# Pairing a minibinder with a MORN repeat protein

A methionine lies at the heart of this site, in a loop that leads from a tyrosine into an exposed strand, with a hydrophobic C-terminal tail nearby. The target is a MORN repeat protein from Leptotrichia trevisanii, possibly a single domain of it, and the binder is an 85-residue miniprotein. All structures and binding effects described here were predicted by computation, not measured.

Target sequence: MSVIQDYSTKDKMNYIMDGESTAYDKKGQIMGILNYKDGKLTGLEQKLFKNGKLKYDFISASEKPVRDIKAMDFYVEYFDNSEQKKLDCKELASNNWRCKEYSKNGKFKREFDSPTFSEAKDWSFGINVLLGILNILF

Starting binder: MEFSSELKNSPDTTLHIQVEDGKLRARLETPDASGEWQDAVLRLASADEPDVLEMEVTDPAGRPVRVLFNPPLTPDERKRFGIVQ

Backbone model:
């Protein structure tokens, strides 16, 4: 029962995650900026950080784990500890991604298509688990 | 670790979560008041919604509220974390 009835409702209110959420490690370094709508991440921009530096910037395609990825508008990945883009991808057609790859000095390396992607999917799961604090409590 | 989040039904309210010494603590902050850190417990919001977790937090006015969130977990991960139907 997601709604409390009269005799079971004693001034309890339901708050739902909606808007921007920020997560920090124990050193106070940012780990993620997540955007929710009605408790869900789908279709909203997410930013994940590694060692306090932006690592992934993408629009979440699904509330499901990365293995069930639906369409995303874009995906950007940076080199570790750098503002330099490593991969800059966008979805062209269903299940087809066009990615541009760059070297650490910013030189264009290649453009390629990929039917599925991405490493950011694994980081998104980690951040969401940290938001639930489930790894620590269980 | 510390987490801060905006909430739908109270857009001026911020949820703060902290894990300290293996314990989950939470507080709510409004423009008018900041709640004190309190011990918090995560549980399933409903047996019919295995993807939805809840946390009960007392707001600065002393009212209990439920904060709902939906972590994207696989069935195996829900079992590992003890979240079952």
């Amino acid at each position: 029962m997601s709604v409390i009835q009269d005799y079971s409702t004693k001034d309890k209110m339901n708050y739902i995650m909606d808007g921007e959420s920020t997560a920090y490690d124990k050193k106070g370094q940012i780990m993620g900026i997540l955007n929710y709508k009605d408790g869900k991440l789908t279709g909203l921009e997410q930013k994940l950080f590694k060692n306090g530096k932006l690592k992934y910037d993408f629009i979440s395609a699904s509330e499901k784990p990365v293995r069930d990825i639906k369409a995303m508008d874009f995906y950007v990945e940076y080199f570790d500890n750098s503002e330099q883009k490593k991969l800059d991808c966008k979805e062209l057609a269903s299940n087809n991604w066009r990615c541009k790859e760059y070297s650490k000095n910013g030189k264009f390396k290649r453009e390629f298509d990929s039917p599925t992607f991405s490493e950011a999917k694994d980081w998104s799961f980690g951040i969401n688990v940290l938001l639930g604090i489930l790894n620590i409590l269980f | 670790m510390e987490f801060s989040s905006e909430l739908k039904n109270s857009p001026d309210t911020t949820l703060h979560i902290q894990v300290e010494d293996g314990k989950l603590r939470a507080r709510l902050e409004t423009p008018d008041a900041s709640g004190e850190w309190q011990d918090a417990v995560l549980r399933l919001a409903s047996a019919d919604e295995p993807d939805v977790l809840e946390m009960e937090v007392t707001d600065p006015a002393g009212r209990p509220v439920r904060v709902l969130f939906n972590p994207p977990l696989t069935p195996d991960e829900r079992k590992r974390f003890g979240i079952v139907q």

The binder's first strand ran alongside target residues E20 to Y24, while its sixth strand paired with the loop carrying the target's Y15 and M17. Each variant was made from the best design so far, called the working design, and compared with it. Changes always name binder residues.

## The first strand and its loop

S5L, L7V and E77T together were predicted to be deleterious. S5 had hydrogen-bonded to the target's S21, L7 had packed against its Y15 and M17, and E77 had no stable partner. The variant could not be placed reliably, so crowding by leucine and the shorter reach of valine were only possible explanations.

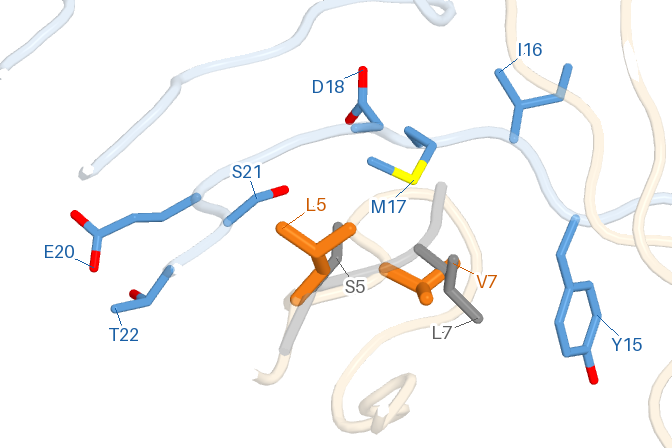
S5L and L7V laid onto the earlier pose near target Y15, M17 and S21, with old side chains gray, new ones orange and target residues blue. Throughout, dashed lines are the polar contacts of just the one model drawn; the description keeps to bonds found in a majority of the models.

With K8I and F81L, the modelled interface deteriorated and the pose became uncertain. K8 had formed a salt bridge with the target's D38, which isoleucine cannot do. F81, in the binder's helix, had rested on target L134 and F138.

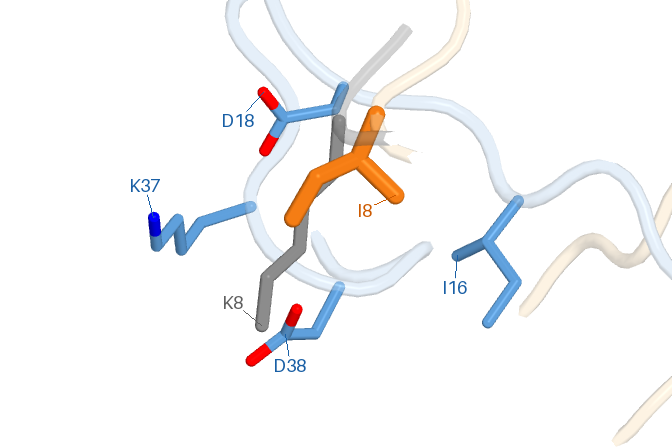
K8I beside target I16, D18 and D38.

Combining E2Q with F3A was also predicted to be deleterious. E2 had bonded to the target's Y24 through its backbone, as glutamine could in principle. F3 had covered target M17, S21, T22 and A23, so shrinking it to a methyl group seemed the likelier cost, although no trustworthy pose emerged.

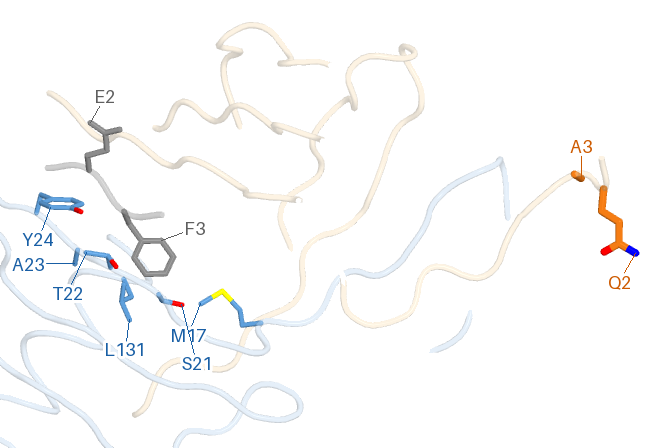
F3A and E2Q laid onto the earlier pose near target M17, A23 and Y24.

M1L with E6R was predicted to be neutral. M1 had packed on the target's I133, and E6 had made backbone hydrogen bonds to its D18 and E20. Leucine keeps the hydrophobicity and arginine keeps the backbone groups, but an unresolved pose left their tolerance in doubt. The starting binder remained the working design.

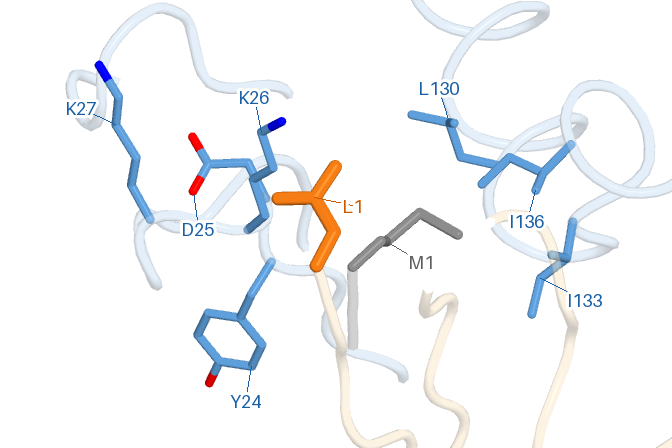
M1L laid onto the earlier pose near target Y24, I133 and I136.

## The hydrophobic tail and the tyrosine loop

On its own, F81L left the modelled interface about as good as before and was not kept. The pose shifted, and leucine met the target's I133 in place of L134 and F138. The ring therefore seemed dispensable, which pointed to K8I as the likelier liability in the earlier pair.

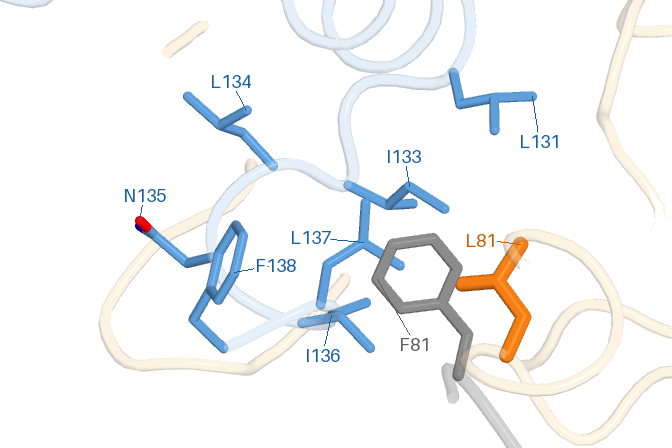
F81L among target I133, L134 and F138.

The modelled interface deteriorated under L7W, P64Q and R80Y. P64 had only grazed target K10 to M13, and R80 had no lasting contact. Tryptophan may have been too bulky for the place L7 filled against target Y15 and M17, but there was no dependable pose to check.

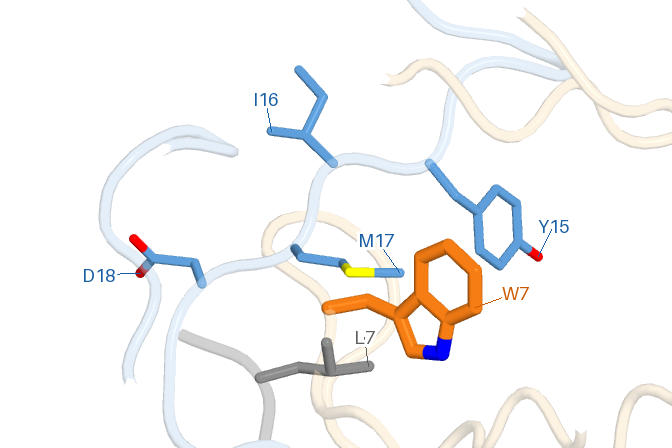
L7W beside target Y15 and M17.

P64I alone was predicted to be neutral. Isoleucine merely brushed the target's K12 and M13, suggesting that this end of the sixth strand contributed little.

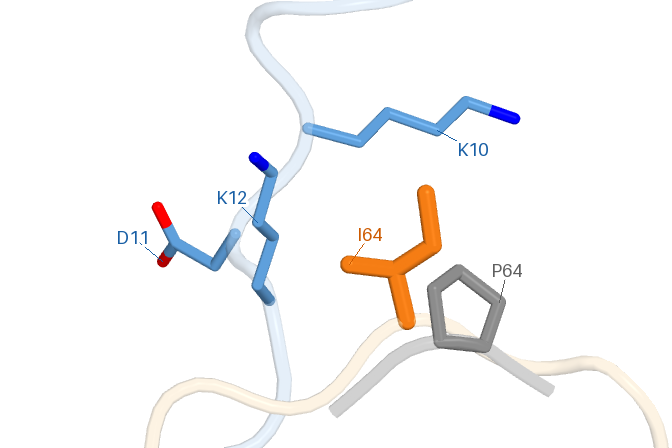
P64I near target K10, D11 and K12.

Pairing V19M with P64W likewise gave a neutral prediction. The pose moved, and binder position 19 traded the target's I136 for F138, one hydrophobic partner for another. Even tryptophan at 64 scarcely reached target K12. Neither variant at 64 was retained.

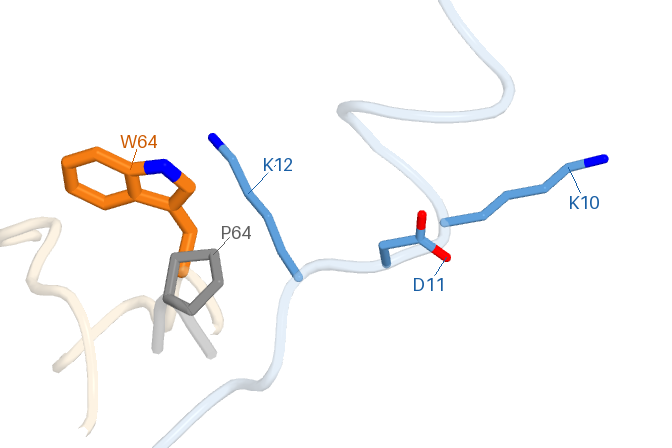
P64W near target K10, D11 and K12.

K8E, L53D and F81L were predicted to be deleterious as a set, and yielded no credible pose. Glutamate put a negative charge where K8 had faced the target's acidic D18 and D38, inviting repulsion. L53 had no steady target contact, though an aspartate there might have disturbed the binder's own fold.

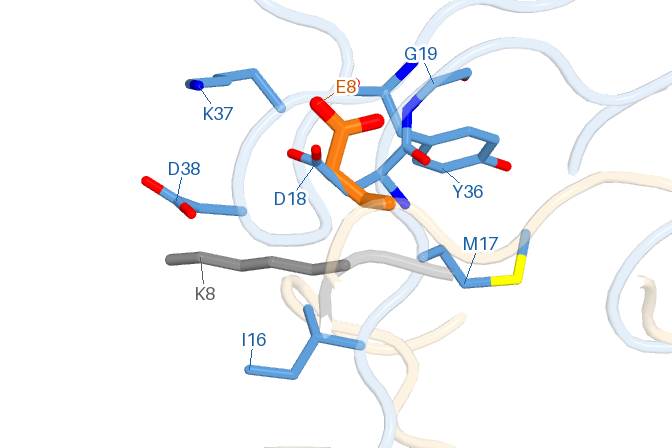
K8E laid onto the earlier pose near target I16, D18 and D38.

## Along the paired strands

With S4R alone, the modelled interface improved. Arginine kept serine's backbone bond to the target's T22 and also packed on Y24, where a long side chain can lie across the ring. Elsewhere, binder E6 gained contact with target E20, and binder N70 with target K40. This variant became the working design.

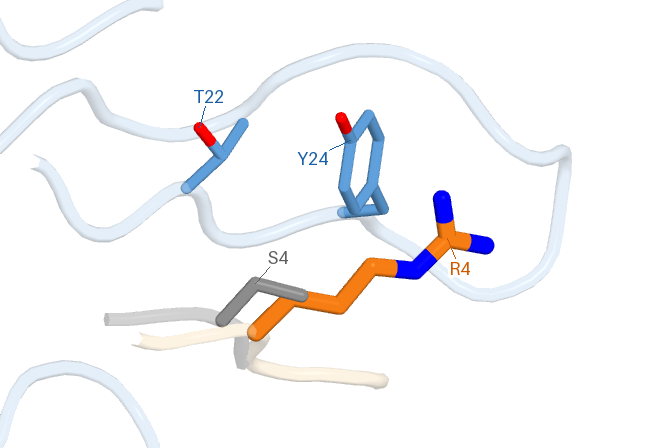
S4R beside target T22 and Y24.

M1K was predicted to be strongly deleterious. In the working design, M1 lay against the target's M31 and I136, whereas the lysine variant had no reliable placement. Forcing a charge among nonpolar side chains was a plausible cause, consistent with the neutral result of the leucine-containing variant.

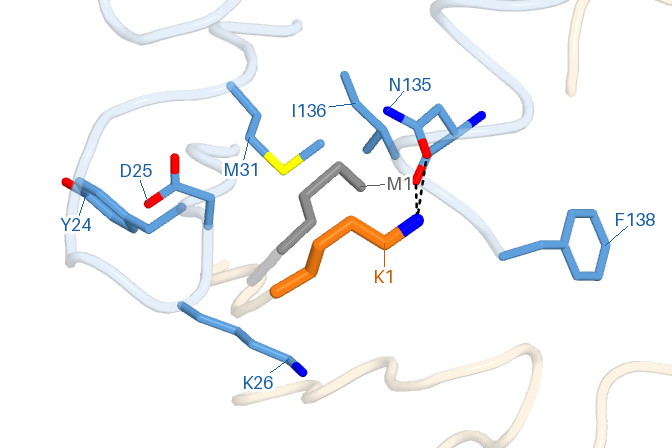
M1K near target Y24, M31 and I136.

E6M and V67N made the modelled interface deteriorate. Methionine preserved the backbone bonds to target D18 and E20, but lost glutamate's packing on G19 and its additional hydrogen bond to the E20 backbone. Position 67 had lightly touched target Y15 and M17, and now grazed only Y15. Asparagine also suits a strand less well than valine, so either change could have been responsible.

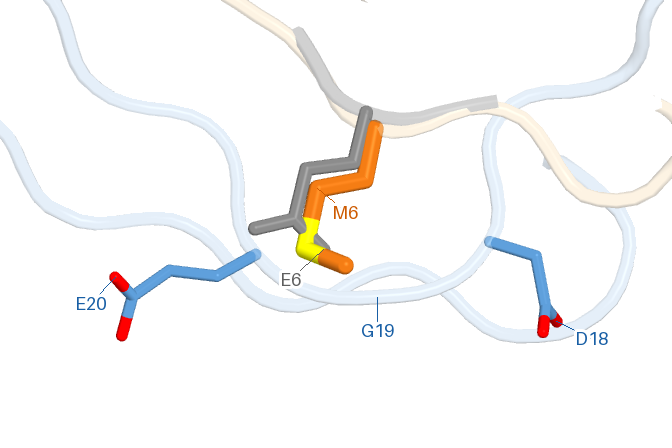
E6M beside target D18, G19 and E20.

The combination of S5A and E6K was predicted to be beneficial. Alanine gave up the hydrogen bond to the target's S21 and packed on M17 instead. Lysine kept the backbone bond to target D18 and the packing on G19, but lost contact with E20. A positive charge may have suited this acidic stretch, although no new salt bridge appeared and neither change was tested alone. Both entered the working design.

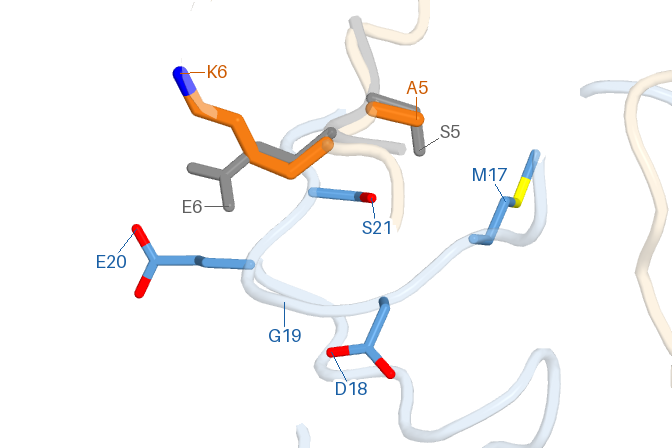
E6K and S5A along target M17 to S21.

For K8R with E77Q, the prediction was deleterious. Arginine preserved the salt bridge to target D38 and added packing on I16. E77, however, had by now formed a salt bridge with the target's R67, and uncharged glutamine only skimmed target L131. That lost charge pair was the more apparent explanation.

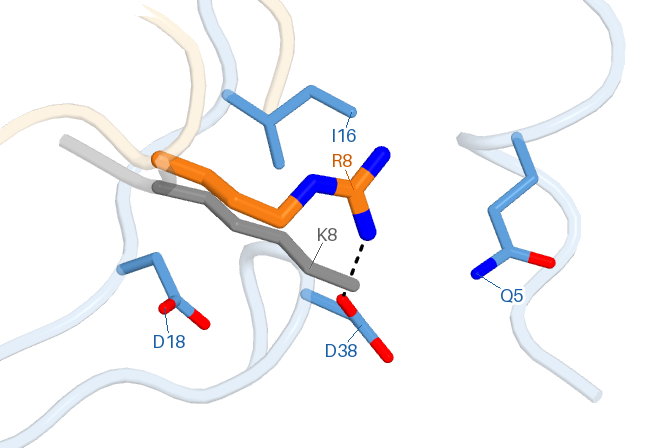
K8R beside target I16, D18 and D38.

## Around the central methionine

The modelled interface deteriorated sharply with A5K, V65S and F69L, and no convincing pose remained. A5 and F69 had both packed on the target's M17, F69 also on I133, and V65 on M13 and Y15. Introducing a charge, a hydroxyl and a smaller side chain together probably disrupted this nonpolar cover, though their shares could not be separated.

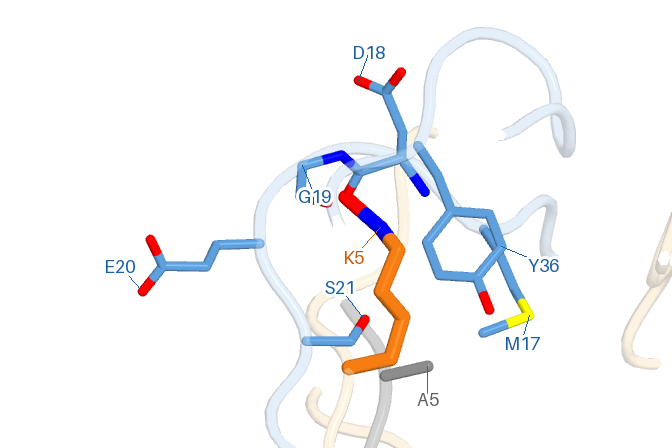
A5K near target M17, S21 and Y36.

F3L, P71A and F81K were predicted to be strongly beneficial, and all were carried forward. The pose shifted. Leucine kept the target's S21 to A23, released M17, L34, Y36 and I133, and reached L137. Position 71 moved from target L134 to F138. K81 left L137 but packed on F138 and hydrogen-bonded to the backbone of target N135, making use of lysine's hydrocarbon stem and polar tip.

Binder M1 and V19 also gained target L137, and binder I17 gained F138, while some contacts with target I136 and N14 disappeared. The benefit may have come from this broad repacking around the tail, and no single change could claim it.

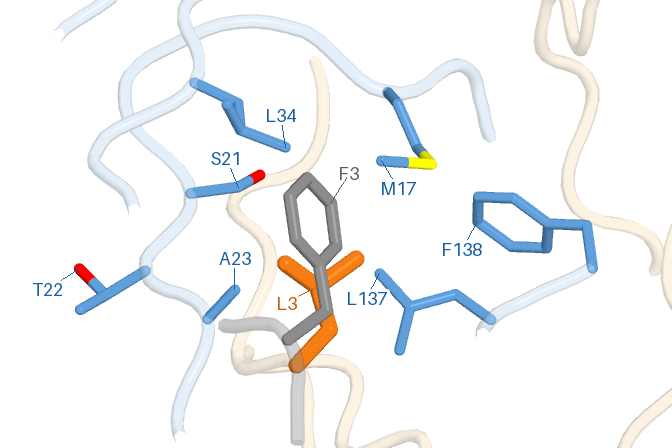
F3L among target S21, A23 and L137.

E2R, R4V and V67S together were predicted to be deleterious. Positions 2 and 4 kept their backbone bonds and both packed on the target's Y24, so the contacts there did not explain the decline. Serine largely lost valine's packing on target Y15, and binder V65 lost target M13. As with V67N, a polar residue may have loosened the sixth strand.

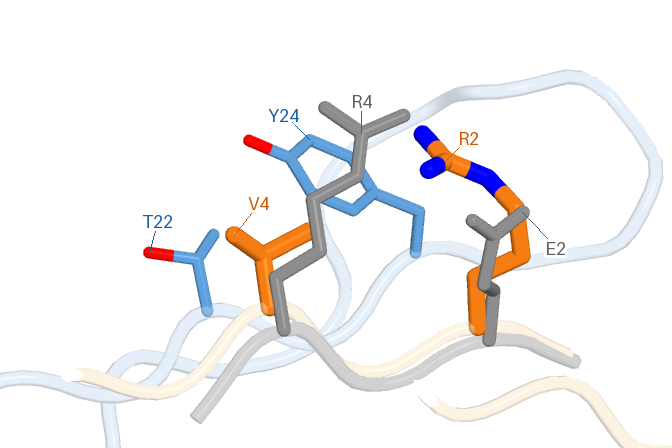
R4V and E2R beside target T22 and Y24.

## What the site asks of a binder

The best design carried F3L, S4R, S5A, E6K, P71A and F81K. It was predicted to be far better than the start, with a confidently modelled interface.

Final binder: MELRAKLKNSPDTTLHIQVEDGKLRARLETPDASGEWQDAVLRLASADEPDVLEMEVTDPAGRPVRVLFNAPLTPDERKRKGIVQ

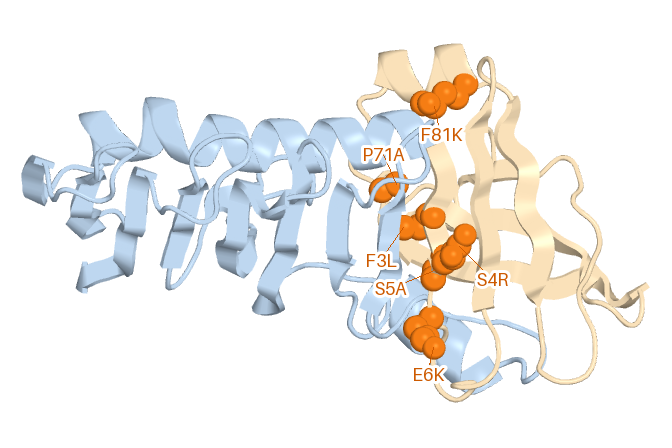
The final complex, with the target pale blue, the binder pale orange and side chains that differ from the start shown as orange spheres.

The predictions favored backbone pairing on both sides of the central methionine: binder positions 2, 4, 6 and 8 with target Y24, T22, D18 and I16, and positions 66 and 68 with target Y15 and M17. Around Y15 and M17, they favored nonpolar side chains at binder L7, V65, V67 and F69, with a small residue at 5. The target's tail was best met by hydrophobic M1, L3, I17 and V19, together with A71 and the stem of K81.

At the edges, the models favored binder R4 against target Y24, K6 beside the acidic loop, and salt bridges from K8 to target D38 and from E77 to target R67. Binder position 64 appeared to matter little.

The predictions argued most directly against lysine at binder position 1. They also disfavored alanine at 3, large residues at 5, valine or tryptophan at 7, polar residues at 65 or 67, and loss of the charge at 8 or 77. Those warnings were less certain, because each came from variants with several changes.